A binder for the large ribosomal subunit protein uL24 from a Legionellales bacterium faced a chemically mixed site. Its strands and loops exposed aliphatic and aromatic side chains among lysines, aspartates and free backbone groups, so that a helical partner had to cover nonpolar surface while accommodating the polar groups beside it. The structures and effects described here came from computation, and none was measured experimentally.

The target had the sequence MAMNKIQKSDTVVVLAGKEKGKTGVVQKLDGDYAVVEGLNMLTHYVKRDQQRGTEGALKKMEAPIHLSNLAYYDTKEKKPVKIGFKVLSDGAKIRYNKRTKKEVGK

The starting design, a minibinder of 67 residues, had the sequence SDEAFERFYRENREEIDRLAEEYGVVDEEDYELLIQLIEVMFLRNGLSAKDIEVAVRFLARYMEEQQ

Backbone model:
Amino acid sequence: MAMNKIQKSDTVVVLAGKEKGKTGVVQKLDGDYAVVEGLNMLTHYVKRDQQRGTEGALKKMEAPIHLSNLAYYDTKEKKPVKIGFKVLSDGAKIRYNKRTKKEVGK
Amino acid sequence: SDEAFERFYRENREEIDRLAEEYGVVDEEDYELLIQLIEVMFLRNGLSAKDIEVAVRFLARYMEEQQ
């Protein structure tokens, strides 16, 4: 099973496009895409439903963002991180910051 | 651009429609939202044709979460 550089619950930063430089927490992953809280919002209208008694409303959803446009974000140093993988002596595979050599994401 | 997306949609319409039916995105309103989502992902994030199913699956899941 391939280990992703970006995982659910990571803080990430957007590298390009309209949302460049913004950060958020990964909520979901699907293939090469992530849904990040508060980012890439699409507003849409939900029509009135007389049968259910609901009024029309504007709703928002976070559209998926391709992982190539995201980087792991170190909230302490406020910098994006380049991620490497390392196999420990007990066989466990971890993610680490390539620059500092320290483990990320625990 | 709008012109680039119109071409993308036209070239992939058959696959989009097939996937929409497969995932149960059949209501006119839901289909319109699907096209809006695909457009956003295409224009803002460079969605390619191979990843159209990601958009369809995401919307189907979103619809289930709404009700």

The binder met the target through its second and third helices and the loop between them. Each candidate was made from, and compared with, the best design at that point, termed the parent.

The first candidate, M41G, removed a side chain in the second helix that lay against target Tyr33 and Pro64. Its predicted affinity was far lower than the parent's. No reliable bound arrangement emerged, and the edit was discarded. Glycine presumably left the two rings uncovered, and its flexibility may also have weakened the helix.

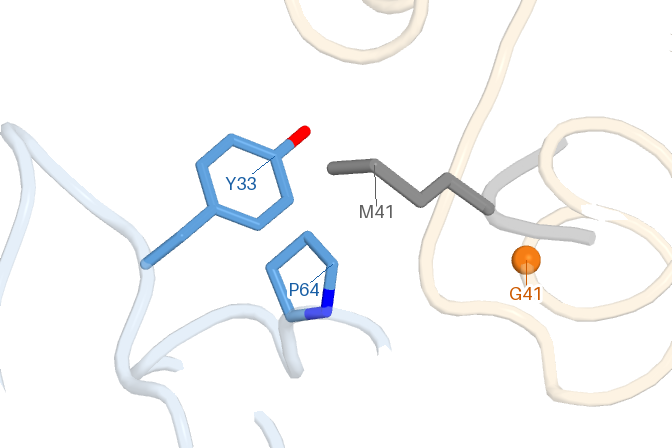
M41G beside target Tyr33 and Pro64, with the old side chain in gray, the new one in orange and target residues in blue. Only one of the repeated predictions is pictured each time, with dashes for its possible hydrogen bonds; the discussion ignores those that don't recur across predictions.

N45Q lengthened an amide in the same helix that had hydrogen-bonded to target Asn40. For this edit the model expected binding to rise, and the candidate became the parent. Gln45 rested on target Ile65 and formed hydrogen bonds with Asn69 and the backbone of His66, while binder Arg44 took over the bond to target Asn40. The extra methylene probably let the amide reach this loop comfortably, although contacts also shifted elsewhere, and binder Asp51 lost a hydrogen bond to target Tyr33.

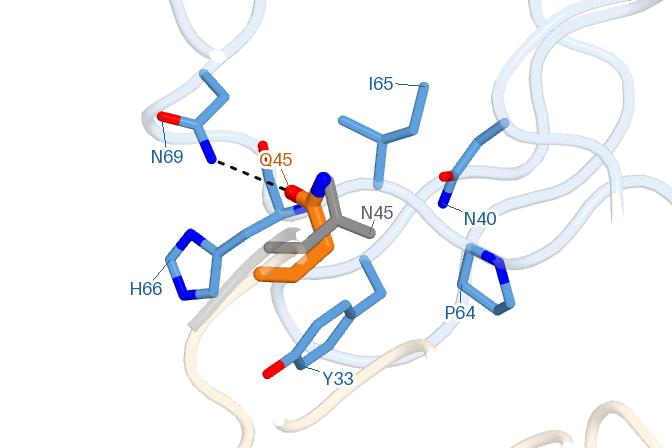
N45Q with target Asn40, Ile65, His66 and Asn69.

V54F enlarged a third-helix residue that touched target Asp30 and Tyr33. The substitution was predicted to reduce affinity sharply and was not kept. The phenyl ring retained both neighbours and reached target Pro64, but binder Leu47 and Asp51 no longer lay against the target tyrosine. A ring this large apparently disturbed the packing around it.

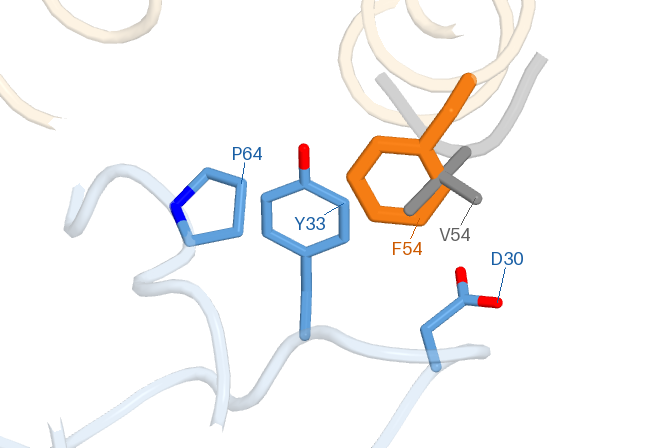
V54F with target Asp30, Tyr33 and Pro64.

Q36P replaced a glutamine in the second helix that leaned on target Leu42. With this edit, binding was likely to be much poorer, and the parent was retained. The candidate could not be placed on the target with any certainty. Proline lacks the backbone NH needed within a helix, so distortion of this binding helix was a plausible cause, beyond the loss of the side-chain contact.

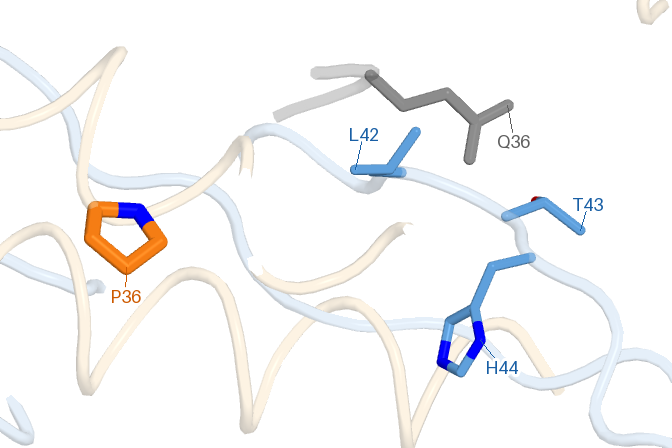
Q36P laid onto the parent's pose, near target Leu42, Thr43 and His44.

D51E extended an acidic residue in the binder's loop that sat against target Tyr33. The computed verdict was a severe impairment, and the edit was dropped. Glu51 kept the contact and added a hydrogen bond to the tyrosine, yet binder Gln45 lost its bond to target Asn69, and binder Leu37 and Val54 parted from target Met61 and Asp30, respectively. The longer side chain may have gained its bond at the cost of the wider fit.

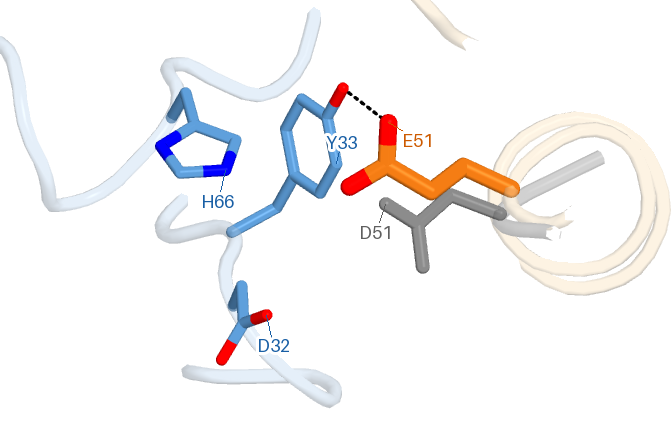
D51E with target Asp32, Tyr33 and His66.

L59I exchanged a third-helix leucine, which touched target Met61, for its isomer. Relative to the parent, the modelled interaction was much weaker, so leucine stayed. Ile59 still met the methionine, but binder Leu47 and Phe58 lost contact with target Tyr33. The unchanged local contact offered no explanation, though branching next to the backbone might have altered how the helices sat together.

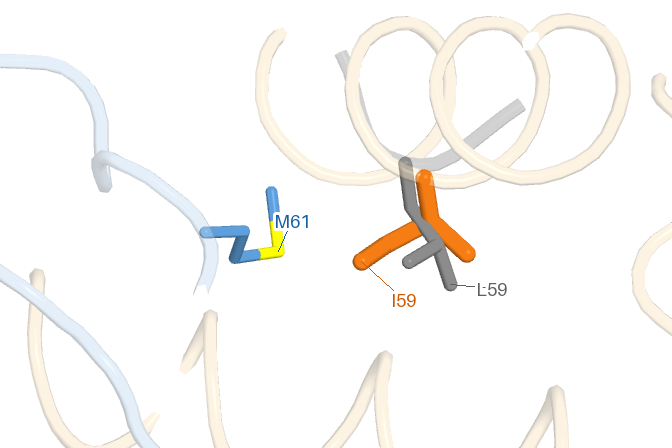
L59I with target Met61.

L37R put a charge in place of a second-helix leucine that lay among target Leu42, Met61 and Ala63. This variant had a far lower predicted affinity and was set aside. It yielded no dependable complex, probably because the long, strongly hydrated arginine could not be buried on a patch that offered it no acidic partner.

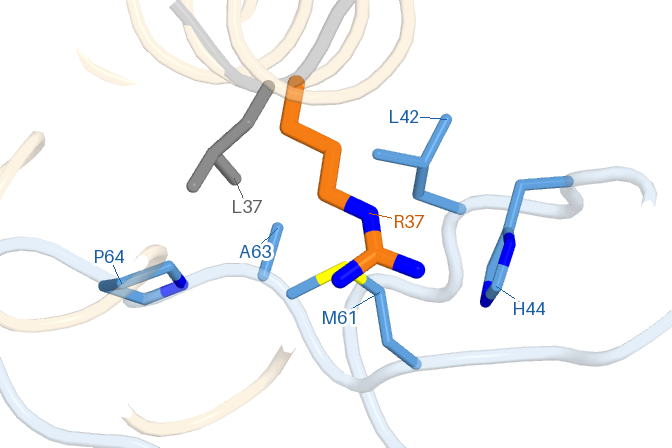
L37R superimposed on the parent's pose, among target Leu42, His44, Met61, Ala63 and Pro64.

L33F introduced a ring one helical turn away, where the parent's leucine touched target His44. Here the model expected binding to rise, and the candidate became the parent, now carrying N45Q/L33F. Phe33 spanned target Leu42, His44 and Met61. Binder Gln36 and the backbone of binder Glu29 gained hydrogen bonds to the histidine, while binder Tyr62 transferred its bond from that residue to the backbone of target Lys60. The broad, nonpolar ring seemed to fill this surface more completely than leucine had.

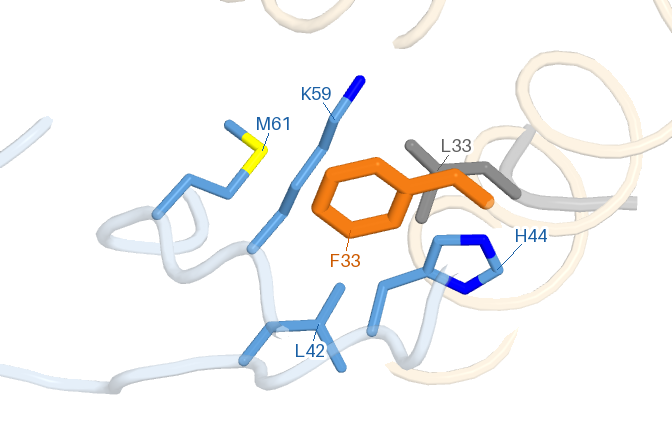
L33F with target Leu42, His44, Lys59 and Met61.

V54I added a methylene to the valine beside target Asp30 and Tyr33. The substitution was predicted to be roughly neutral for affinity, and the parent stood. Ile54 made the same contacts and changed none elsewhere. Taken with the phenylalanine candidate, this suggested room for a slightly larger branched side chain, but no benefit from it.

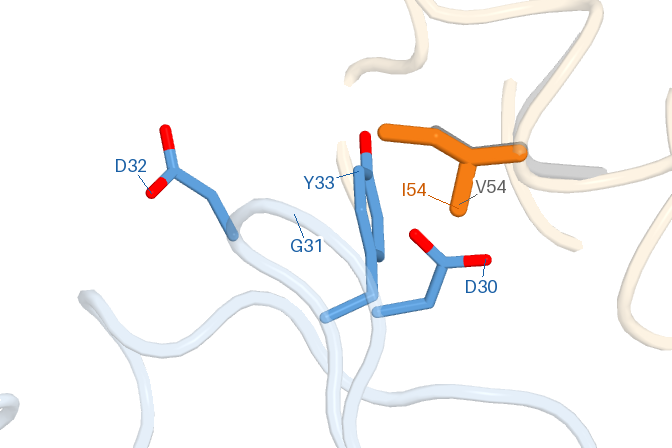
V54I with target Asp30, Gly31, Asp32 and Tyr33.

F58E replaced a third-helix ring that covered target Asp30, Tyr33, Val35 and Pro64. With glutamate there, binding was likely to be far poorer, and the edit was rejected. No credible binding mode was found. The edit removed a broad nonpolar surface and would have placed a carboxylate near the target's own aspartate, either of which could have been costly.

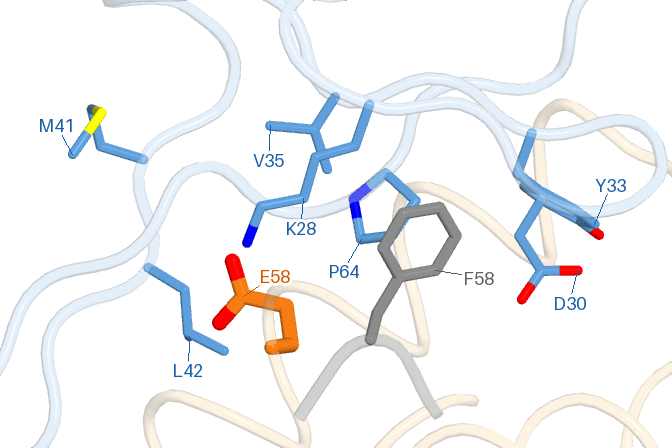
F58E laid onto the parent's pose, near target Asp30, Tyr33, Val35 and Pro64.

Y62W enlarged the next aromatic residue of that helix, which lay on target Lys60 and Met61 and hydrogen-bonded to the lysine's backbone. The computed verdict was essentially no change, so tyrosine remained. Trp62 preserved these interactions and also reached target His44 and Lys59. However, binder Glu29 and Gln36 lost their hydrogen bonds to the histidine as binder Asp30 gained one, and the gains and losses may have cancelled.

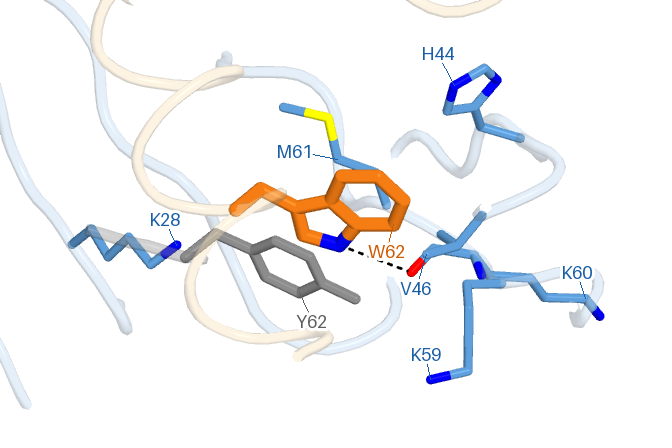
Y62W with target His44, Lys59, Lys60 and Met61.

Q45W replaced the glutamine that touched target Ile65 and bonded to Asn69 and the His66 backbone. Relative to the parent, the predicted interaction was weaker, and the edit was not adopted. The indole lay against all of these residues and donated a hydrogen bond to the backbone of target Pro64, but the glutamine's bonds were gone. Added packing apparently did not compensate for an amide able both to donate and to accept.

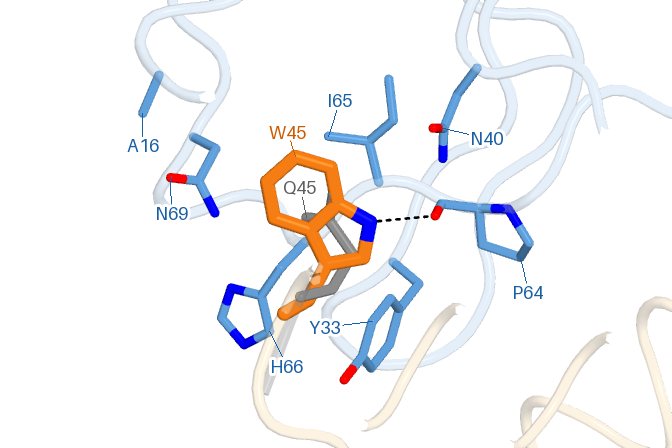
Q45W with target Pro64, Ile65, His66 and Asn69.

M63R changed a third-helix residue that had no persistent contact with the target. The variant's predicted affinity was similar to that of the parent, which was kept. Arg63 likewise found no lasting partner, as might be expected outside the interface. A salt bridge appeared elsewhere, between binder Glu28 and target Arg52, without evident benefit.

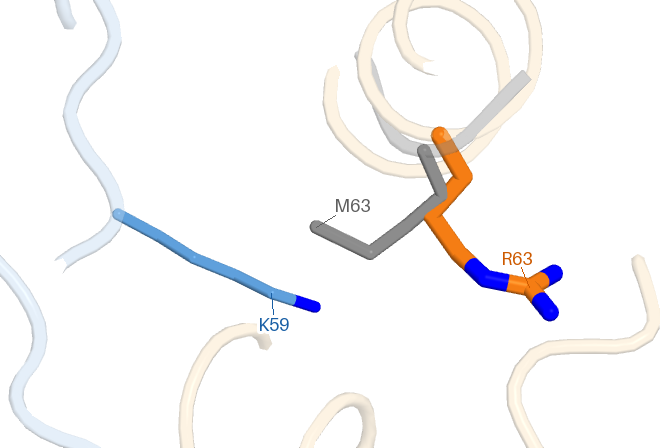
M63R with target Lys59.

E65R reversed the charge of a residue near the binder's C-terminus that formed a salt bridge with target Lys28. The model expected binding to hold, and the parent was unchanged. Arg65 made no stable contact, and binder Arg61 now lay near the like-charged lysine. The original bridge had probably contributed little, as is common for ion pairs exposed to water.

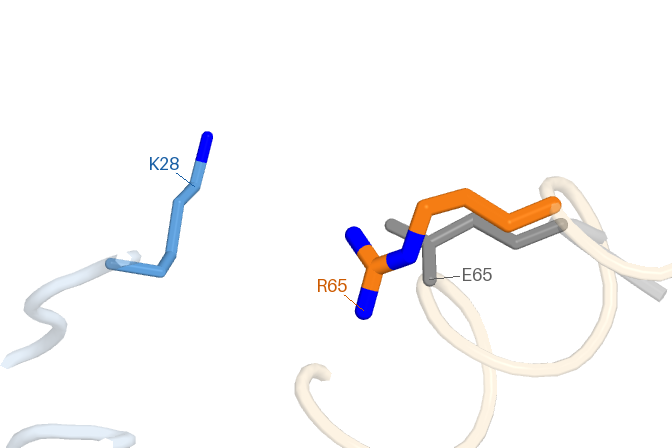
E65R with target Lys28.

F33Y added a hydroxyl to the ring lying across target Leu42, His44 and Met61. The substitution was predicted to reduce affinity greatly, and phenylalanine was retained. Tyr33 of the binder touched the same residues, and only the hydrogen bond from the binder's Glu29 backbone to target His44 disappeared. The contacts hardly accounted for so large an effect, although partial burial of a hydroxyl without a partner could have contributed.

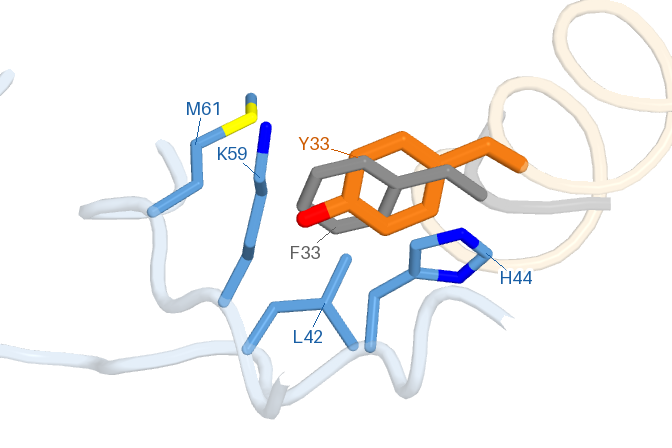
F33Y with target Leu42, His44, Lys59 and Met61.

Q45N restored the starting asparagine in place of the glutamine that engaged target Ile65, His66 and Asn69. With this reversion, binding was likely to be much poorer, so glutamine stayed. In this background Asn45 reached the same residues and made equivalent hydrogen bonds, leaving the result unexplained by contacts alone. The shorter side chain may have bonded with poorer geometry, and asparagine is also less favorable in a helix. Both comparisons of the two amides thus favored glutamine.

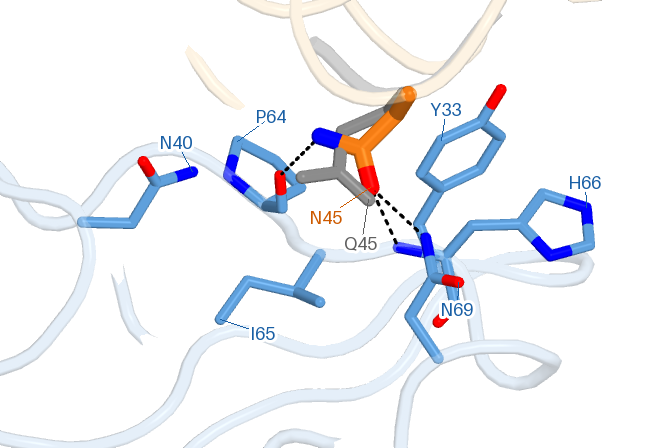
Q45N with target Asn40, Ile65, His66 and Asn69.

R61N shortened and neutralized a third-helix arginine that lay along target Asp30 and formed a salt bridge with it. The computed verdict was a marked impairment, and the edit was discarded. Asn61 merely grazed target Lys28, while binder Val54 lost contact with the target aspartate and binder Leu47 with target Tyr33. Unlike Glu65, the arginine had combined ion pairing with packing, and it may thereby have steadied the helix on the target.

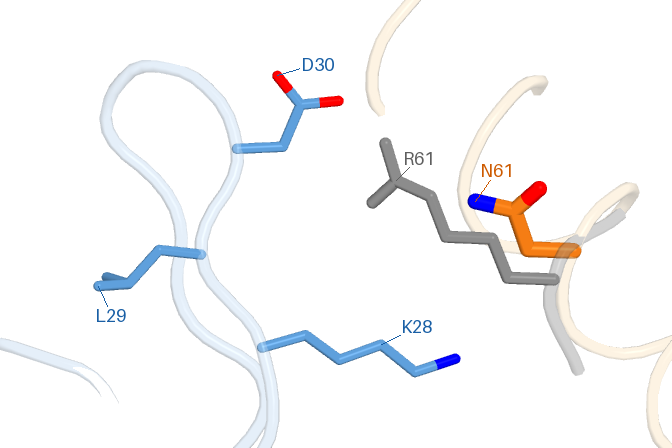
R61N with target Lys28, Leu29 and Asp30.

L47G removed the side chain of a loop leucine that rested on target Tyr33. Relative to the parent, the modelled interaction was far weaker, and the edit was not carried forward. Gly47 scarcely reached the tyrosine. Binder Asp51 gained a hydrogen bond to it, but binder Gln36 and Gln45 lost theirs to target His44 and Asn69, respectively. The leucine had probably both shielded the ring and restrained the loop between the binding helices.

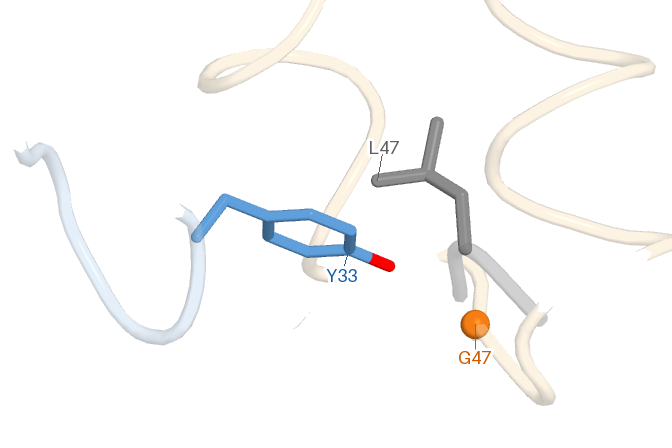
L47G with target Tyr33.

The best design overall was therefore N45Q/L33F, which had a confidently modelled interface and was predicted to bind far better than the starting design. Its sequence was SDEAFERFYRENREEIDRLAEEYGVVDEEDYEFLIQLIEVMFLRQGLSAKDIEVAVRFLARYMEEQQ

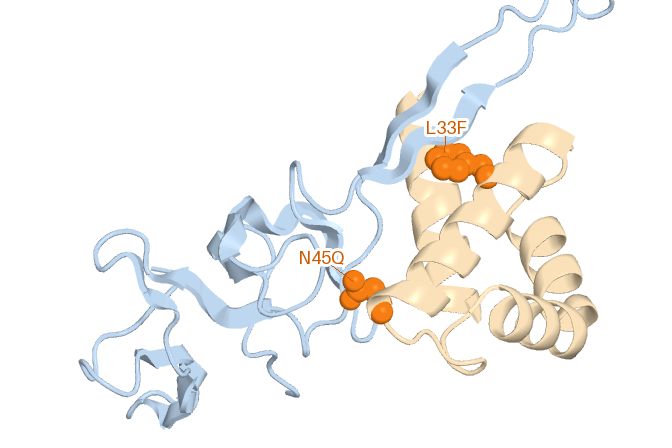
The whole final complex, with the target in pale blue, the binder in pale orange and the side chains that differ from the start as orange spheres.

Taken together, the predictions favored well-fitted nonpolar side chains on two neighbouring patches. Around target Tyr33 and Pro64, the binder relied on Met41, Leu47 and Phe58, with valine or isoleucine at position 54 and the short Asp51 alongside. Over target Leu42, His44, Met61 and Ala63, the preferred residues were phenylalanine at binder position 33 and leucine at 37 and 59, with tyrosine or tryptophan at 62. The polar contacts best supported were those of binder Gln45 with the target loop from Ile65 to Asn69, and of binder Arg61 with target Asp30, whereas binder positions 63 and 65 tolerated arginine.

The predictions argued against charge at binder positions 37 and 58, glycine at 41 and 47, and proline at 36. They also disfavored a phenyl ring at 54 and small departures in shape or polarity at 33, 45, 51 and 59, even when the local contacts survived. What this target appeared to favor was a side chain that covered its own patch while leaving its neighbours in place.